The target is a MIP18 family-like domain-containing protein from unclassified Candidatus Omnitrophota.

Target sequence: MGTQLTREDVIAVAKQCFDPEIPVNIWDLGLIYDIDIPSGSDDVHIKMSLTSKACPAAQQIPEMLRSKLKVSGKTREIKIDLVFDPVWTPERISAEGKKKLGLLEE

Starting nanobody binder, numbered sequentially along its chain: QVQLQESGGGLVQPGGSLRLSCAASGSIVRNSTMGWYRQAPGKQRELVAAIISAGALLYADSVKGRFTISRDNAKNTVYLQMNSLKPEDTAVYYCTANDWLSGEKYWGQGTQVTVSS

This is the structural model for those sequences.
């Protein structure tokens, strides 16, 4: 029997997905709001946002994430909810993301 | 090399407005985190505002609702609109650029803002 995707697997894949305007992966940008993998299920439910509703290139990020997770071969159904409440702000960026963007003070 | 030139500082009464500009050499503005820091005499330098992208702006709590950072990529220029100025905003304001590719941080020479009743 194949292994089920873990939360860590989802995070690792999210780190391979990048915002088209900001050169930081979507995990370090804080765009992943929730990862739910119900016990005993092959399904993955992800709640995420974008840095801006208005960027057409960013609208394709959820499908990029879905495709990369599907290639893993560990899950049957991936549900991605794109939400804008709460609105994303740069304060959600991880320490590593902030370092890459020059937002950390020395 | 990248050079940042601030302008727009000066003396203004409390409640007044100023608009700072930061003209950058080269095309750095679209590929950098652009920001404004300020330093008052005897105090540590503090971040005032930063712009990563049109939808990704940061402000210090002390200036939220009063200051607006923006950029014009065609002019390679960043702005800080400062409204409802208070004596506590008196400081030298520095433009900064953090280049995402090189990791280099660049600073302007600074422009004085004085808010005096």

Nothing here is measured in the laboratory: the structures and all effects on binding are computed predictions.

What happens when the binder takes Ile52 to Leu and Gly55 to Gln in CDR2, plus Lys105 to Leu in CDR3? The combination is predicted to be tolerated, and the starting design remains the running best. Leu52 still rests against target Ile22 and Leu101 but loses Leu103, while Gln55 adds a hydrogen bond to target Ser52. Leu105 gives up the lysine's faint contact with target Gly102. Gains and losses may cancel.

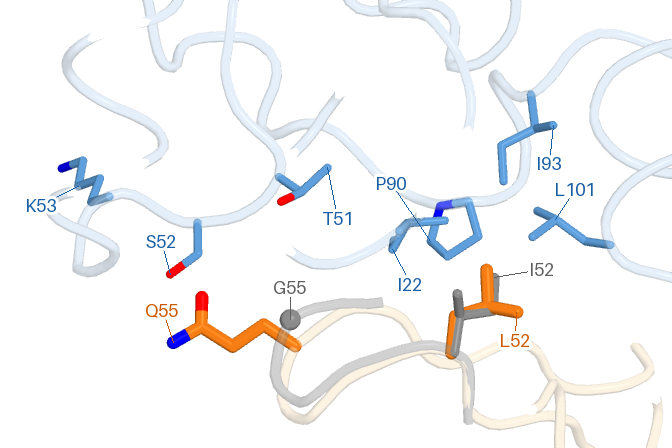
Ile52 to Leu and Gly55 to Gln near target Ile22, Ser52 and Leu101, with old side chains gray, new ones orange and target residues blue. Each close-up shows one of several predicted models, with close polar atoms joined by dashes; only those that persist from model to model count as bonds in the text.

How does the binder fare with Ile52 to Leu and Leu58 to Phe, both in CDR2? This variant is predicted to weaken binding. Leu52 loses target Ile22 and Leu101, and Phe58 loses Pro90, leaving both against Leu103. Elsewhere, binder Leu47 reaches Leu103 and Trp100 hydrogen-bonds to the Leu101 backbone, but binder Asp61 approaches the similarly charged target Glu91. Reduced hydrophobic packing and charge repulsion could both contribute.

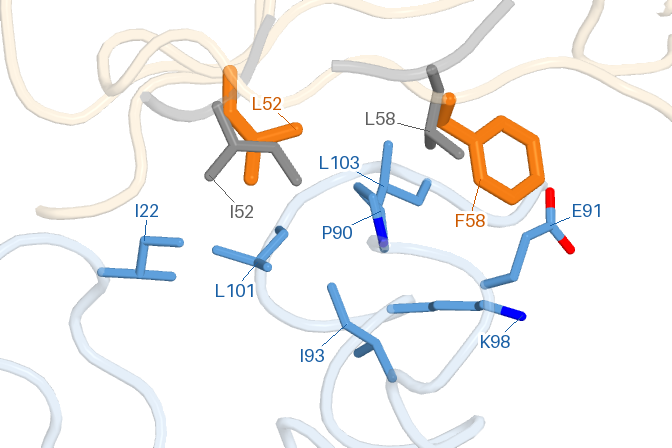
Ile52 to Leu and Leu58 to Phe near target Ile22, Pro90, Leu101 and Leu103.

What does Thr33 to Ile do in the binder's CDR1? It is predicted to diminish binding. Threonine hydrogen-bonds to the backbone of target Leu101 and touches Leu103, whereas isoleucine, lacking a hydroxyl, only lies against Leu101. New hydrogen bonds from binder Asn98 and Lys105 to the target backbone apparently fail to compensate.

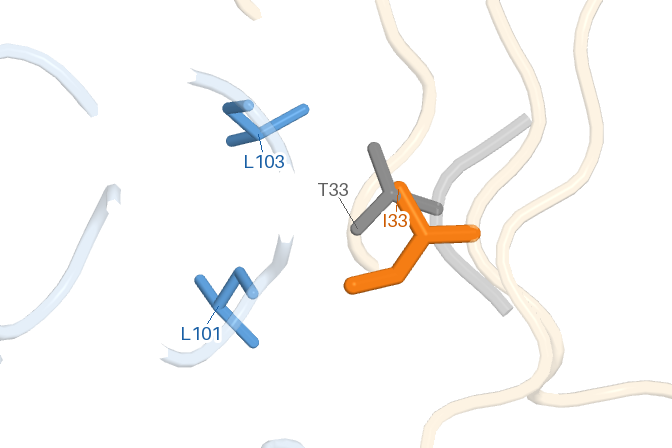
Thr33 to Ile beside target Leu101 and Leu103.

What follows from the binder mutations Ala56 to Leu in CDR2 and Trp100 to Tyr in CDR3? The pair is predicted to be severely damaging, and the binder can no longer be placed reliably. Previously, Ala56 sat against target Trp88, and Trp100 against Pro23 and Leu101. Crowding at the first site or a smaller ring at the second might be responsible, but the new contacts are unknown.

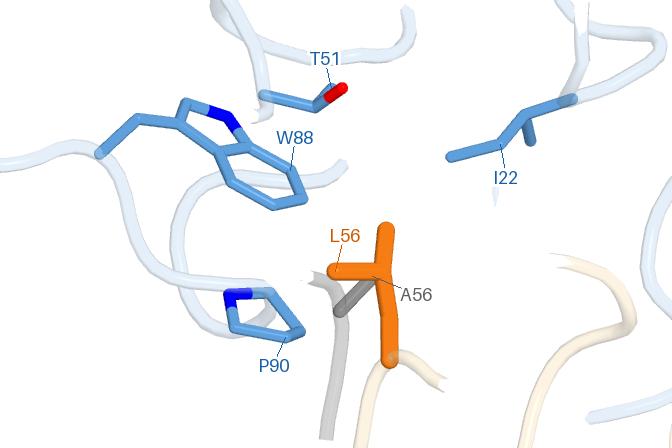
Ala56 to Leu near target Ile22, Trp88 and Pro90.

What is the effect of Leu58 to Lys in the binder's CDR2? Predicted binding is essentially unchanged, so the running best stands. The lysine trades leucine's contacts with target Pro90 and Leu103 for a salt bridge to Glu91, while binder Lys64 loses its own bridge to that glutamate. The charge pairing seems to move without adding anything overall.

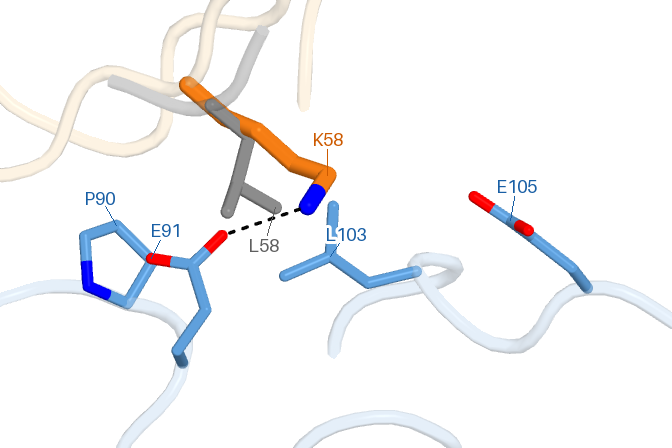
Leu58 to Lys near target Pro90, Glu91 and Leu103.

How does the binder respond to Asn98 to Phe in CDR3? The mutation is predicted to strengthen binding, and this variant becomes the running best. Asparagine lay against target Gly102, and phenylalanine covers Leu101 as well. Glycine leaves its backbone exposed, so a flat ring can plausibly settle there while burying part of the neighboring leucine.

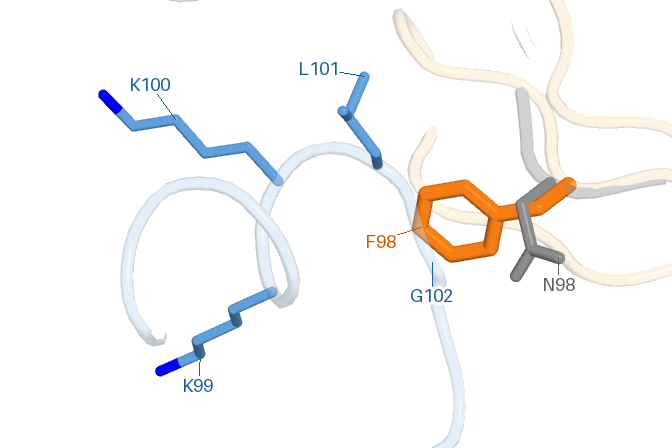
Asn98 to Phe beside target Leu101 and Gly102.

What comes of Leu57 to Ala with Leu58 to Trp in the binder's CDR2? Together they are predicted to diminish binding. Position 57 only grazes target Pro90 with either side chain. Trp58, however, loses leucine's packing against Pro90 and Leu103 and just brushes Glu91. A poor fit for the bulky ring is a likely cause, though the alanine may contribute.

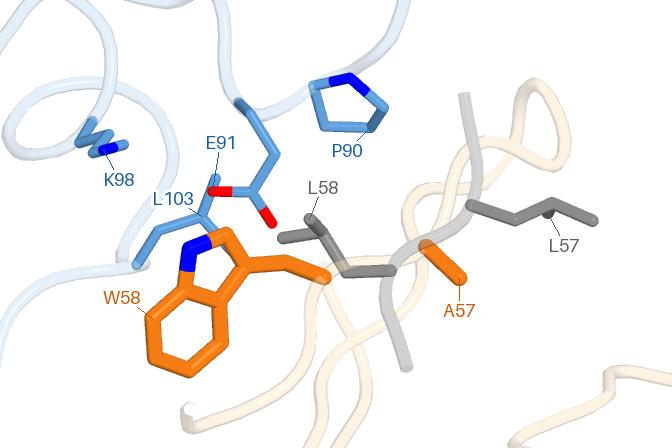
Leu57 to Ala and Leu58 to Trp near target Pro90, Glu91 and Leu103.

What if the binder carries Ile52 to Leu in CDR2 and Phe98 to Leu in CDR3? This variant is predicted to weaken binding sharply, and its position on the target is uncertain. In the running best, Ile52 meets target Ile22, Leu101 and Leu103, while Phe98 covers Leu101 and Gly102. Reshaping both may undermine the hold around Leu101, although neither mutation can be blamed alone.

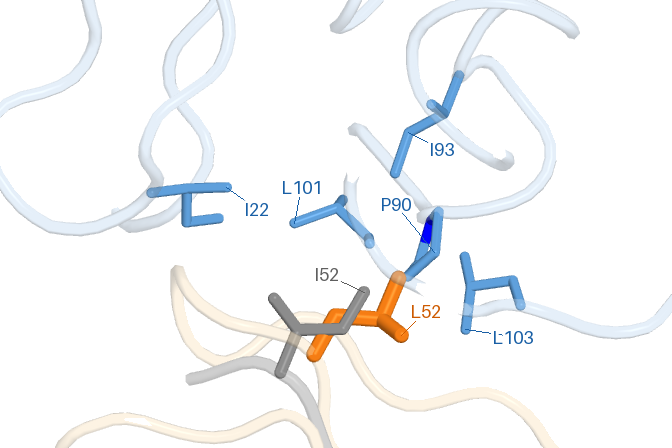
Ile52 to Leu, overlaid on the earlier design's pose, near target Ile22, Leu101 and Leu103.

What does the binder's Ile52 to Tyr do in CDR2? It is predicted to be highly damaging, with no dependable model of the complex. Isoleucine fits among target Ile22, Leu101 and Leu103. Tyrosine is longer, more rigid and polar at its tip, so it probably cannot occupy the same hydrophobic space.

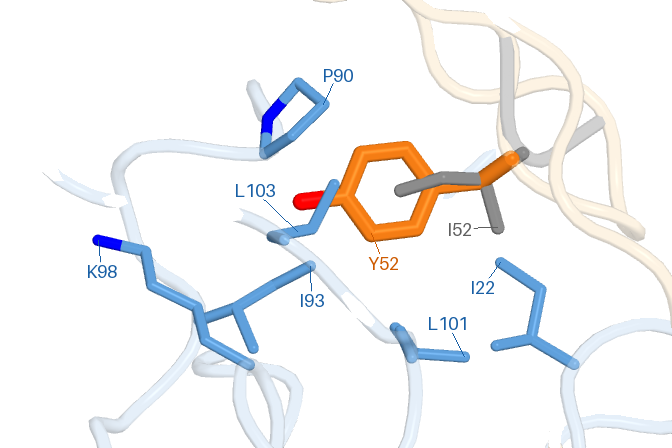
Ile52 to Tyr, overlaid on the earlier design's pose, near target Ile22, Leu101 and Leu103.

How does Ala56 to Leu fare alone in the binder's CDR2? The mutation is predicted to weaken binding. Leucine keeps alanine's contact with target Trp88 and adds Ile22 and Pro90, but binder Ser53 loses touch with Ile22. The larger side chain may displace the loop, suggesting that extra contacts need not mean a better fit.

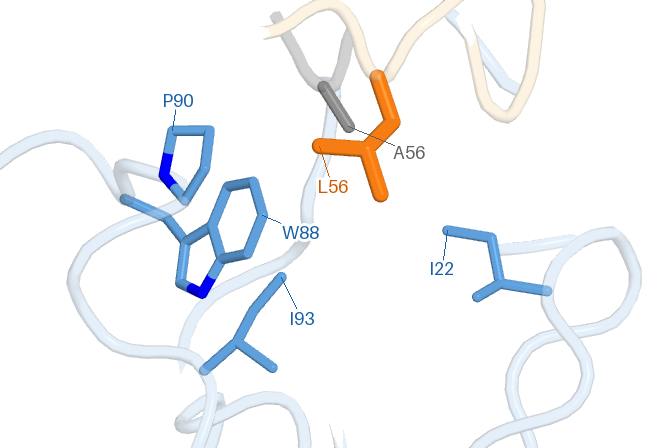
Ala56 to Leu among target Ile22, Trp88 and Pro90.

What results from Ile52 to Thr in the binder's CDR2 and Trp100 to Ile in its CDR3? The pair is predicted to diminish binding, and the binder sits differently on the target. Thr52 leaves target Ile22 and Leu103 for Pro23 and Lys100, keeping Leu101 and hydrogen-bonding to the Lys100 backbone. Binder Ile100 also keeps Leu101 but exchanges Pro23 for Ile22 and Trp88. The original side chains may help fix the binder's orientation.

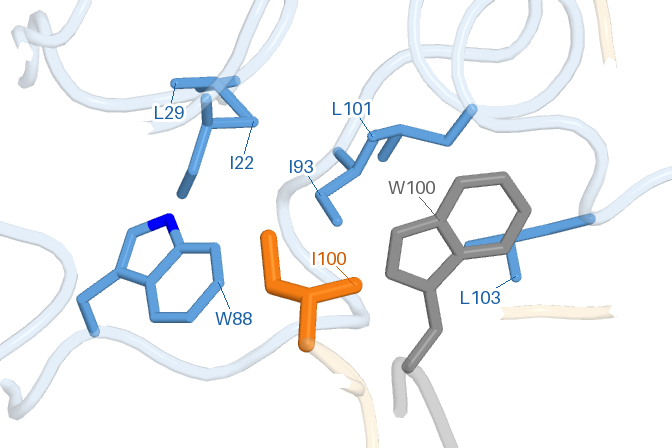
Trp100 to Ile, with the old binder laid onto the new pose, near target Ile22, Trp88 and Leu101.

What happens with Ser32 to Tyr and Met34 to Leu in the binder's CDR1, plus Gly55 to Ser in CDR2? The combination is predicted to be advantageous, and all three mutations enter the running best. Positions 32 and 34 have no persistent target contact before or after. Ser55, like glycine, skims target Thr51, Ser52 and Trp88, and now also Glu21. Elsewhere, binder Thr33 regains its starting contact with target Leu103, and Lys105 hydrogen-bonds to the Gly102 backbone. The benefit may come indirectly through loop shape, and no single mutation can be credited.

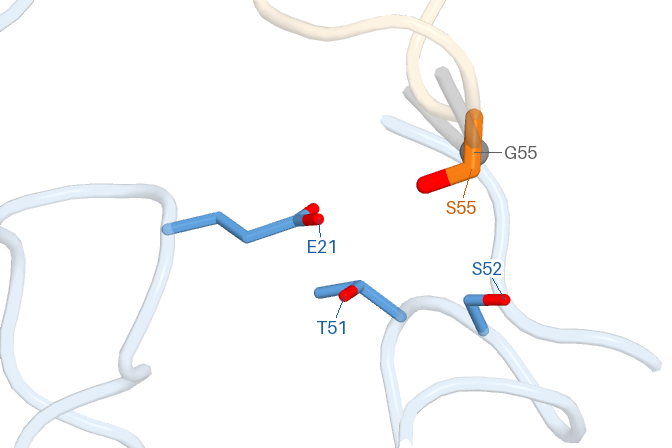
Gly55 to Ser near target Glu21, Thr51 and Ser52.

How do the binder mutations Ala56 to Val in CDR2 and Asp99 to Pro in CDR3 turn out? They are predicted to be damaging. Val56 extends from target Trp88 to Ile22 and Pro90, as leucine did, again suggesting limited room. Position 99 makes no lasting target contact either way, but proline restricts the backbone and could disturb the adjacent binder Phe98 and Trp100.

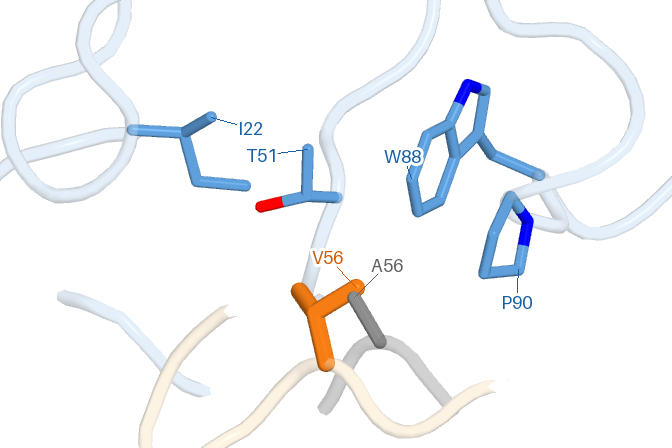
Ala56 to Val among target Ile22, Trp88 and Pro90.

What do Asn31 to Gly in CDR1 and Ser53 to Thr in CDR2 do for the binder? They are predicted to boost binding, and the running best takes up both. Position 31 has no stable target contact in either form, and Thr53 lies against target Ile22 as serine did. The added methyl might fit more snugly, or glycine might relax CDR1, but the contacts do not explain the gain.

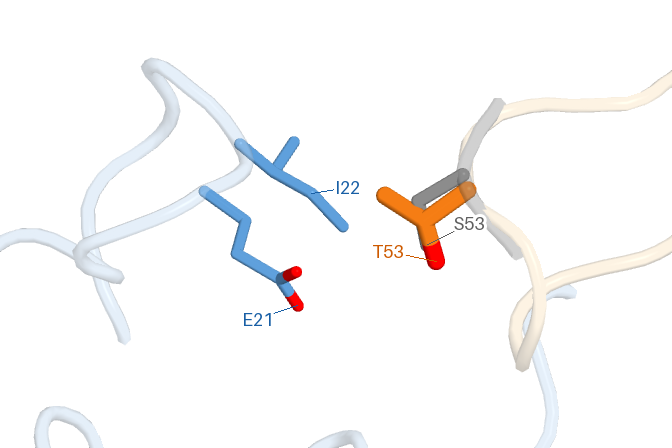
Ser53 to Thr beside target Glu21 and Ile22.

What about Arg30 to Ser in the binder's CDR1? It is predicted to be tolerated, with no clear gain, and the running best keeps arginine. Neither side chain stays in contact with the target, which probably explains why size and charge matter little here.

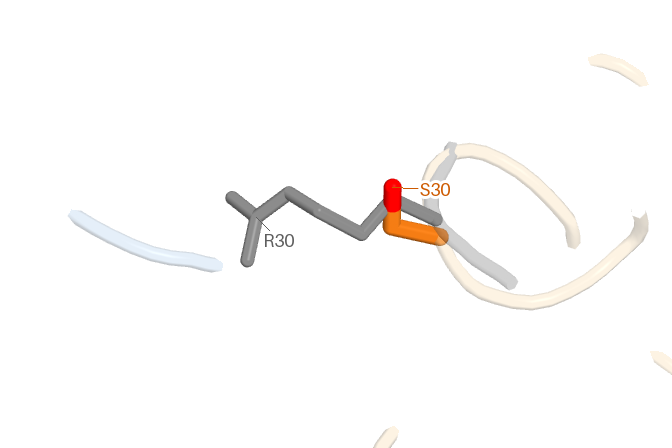
Arg30 to Ser, with no target residue close enough to be drawn.

How does Phe98 to Tyr affect the binder's CDR3? Predicted binding hardly moves, and phenylalanine stays. Tyrosine covers the same target residues, Leu101 and Gly102. The shared aromatic ring appears to do the work, with the hydroxyl adding little.

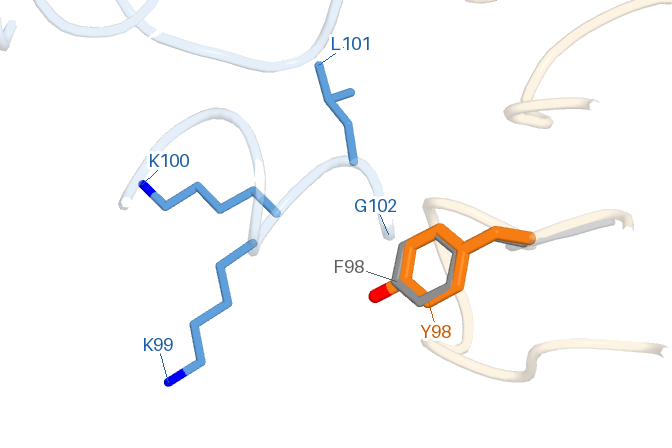
Phe98 to Tyr beside target Leu101 and Gly102.

What follows when the binder takes Ser55 to Arg, Tyr59 to Lys and Phe98 to Arg, across CDR2 and CDR3? This variant is predicted to diminish binding greatly. Arg55 turns light contacts into a salt bridge with target Glu21 and a hydrogen bond to Ser52, while position 59 still only grazes Glu91. Arg98 keeps target Gly102 and hydrogen-bonds to the Lys99 backbone, but loses Leu101. Replacing the ring with a positive charge near target lysines may outweigh the new bonds, though the mutations cannot be separated.

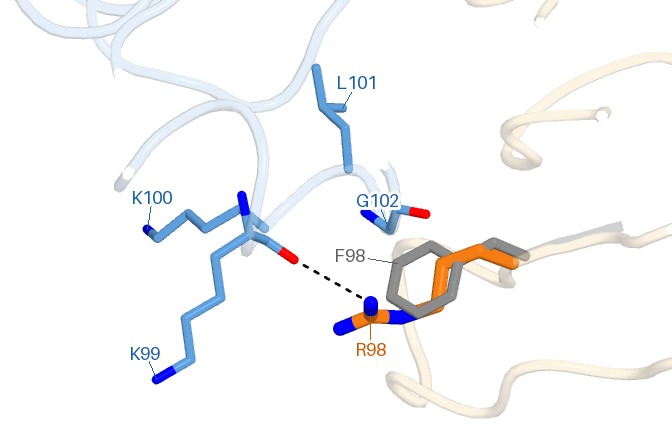
Phe98 to Arg near target Lys99, Lys100, Leu101 and Gly102.

What does Thr33 to Asp do in the binder's CDR1? It is predicted to weaken binding severely, leaving no trustworthy placement on the target. Threonine offers a hydrogen bond to the target Leu101 backbone and a nonpolar contact with Leu103. Aspartate normally cannot donate such a bond, and its charge is probably costly to bury beside these leucines.

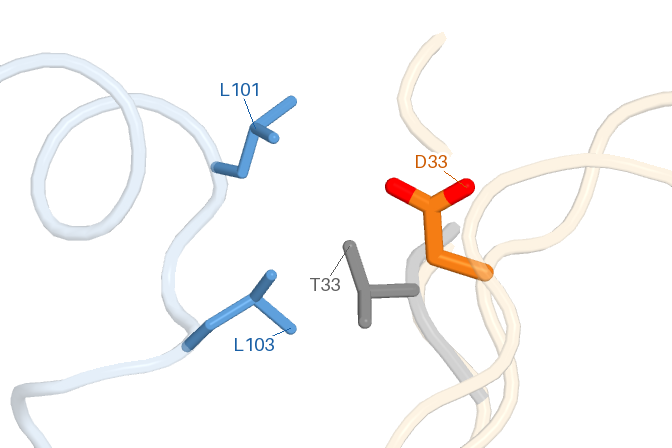
Thr33 to Asp beside target Leu101 and Leu103.

The best design overall carries Asn31 to Gly, Ser32 to Tyr, Met34 to Leu, Ser53 to Thr, Gly55 to Ser and Asn98 to Phe. It is predicted to bind far more strongly than the starting design, with a confidently modelled interface.

Final sequence: QVQLQESGGGLVQPGGSLRLSCAASGSIVRGYTLGWYRQAPGKQRELVAAIITASALLYADSVKGRFTISRDNAKNTVYLQMNSLKPEDTAVYYCTAFDWLSGEKYWGQGTQVTVSS

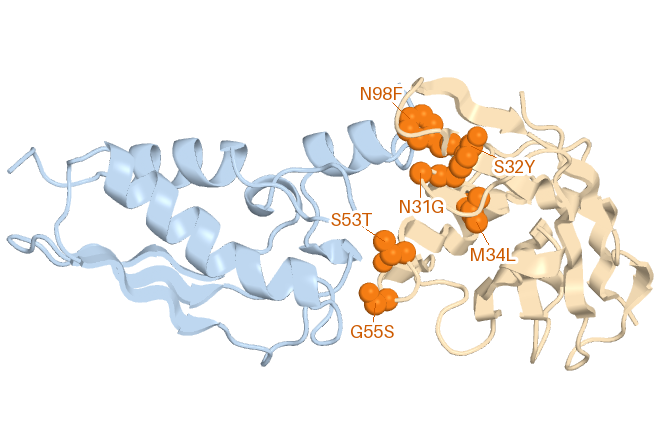
The final complex, with the target pale blue, the binder pale orange and side chains that differ from the start as orange spheres.

The predictions favor a binder that closely fits the hydrophobic surface around target Ile22, Leu101 and Leu103. Binder Ile52 lies at its center, also reaching Pro90, and Thr33 combines a backbone hydrogen bond to Leu101 with packing against Leu103. In CDR3, they favor Phe or Tyr at position 98 over target Leu101 and Gly102. They also support retaining binder Trp100 against Ile22, Pro23 and Leu101, although it is only ever replaced alongside another mutation.

Around this center, the predictions favor small binder side chains, with Thr53 against target Ile22 and Ala56 against Trp88. Binder position 58 takes leucine against Pro90 and Leu103, or lysine paired with Glu91. In the final design, binder Lys64 forms that salt bridge despite the nearby Asp61, and Lys105 hydrogen-bonds to the target Gly102 backbone.

The predictions argue against Ile or Asp at binder position 33, Tyr at 52 and Leu at 56. Less certainly, since these come with other mutations, they disfavor Val at 56, aromatic rings at 58 and Leu or Arg at 98. They favor keeping the close fit around target Leu101 over adding bulk or new polar bonds at its expense.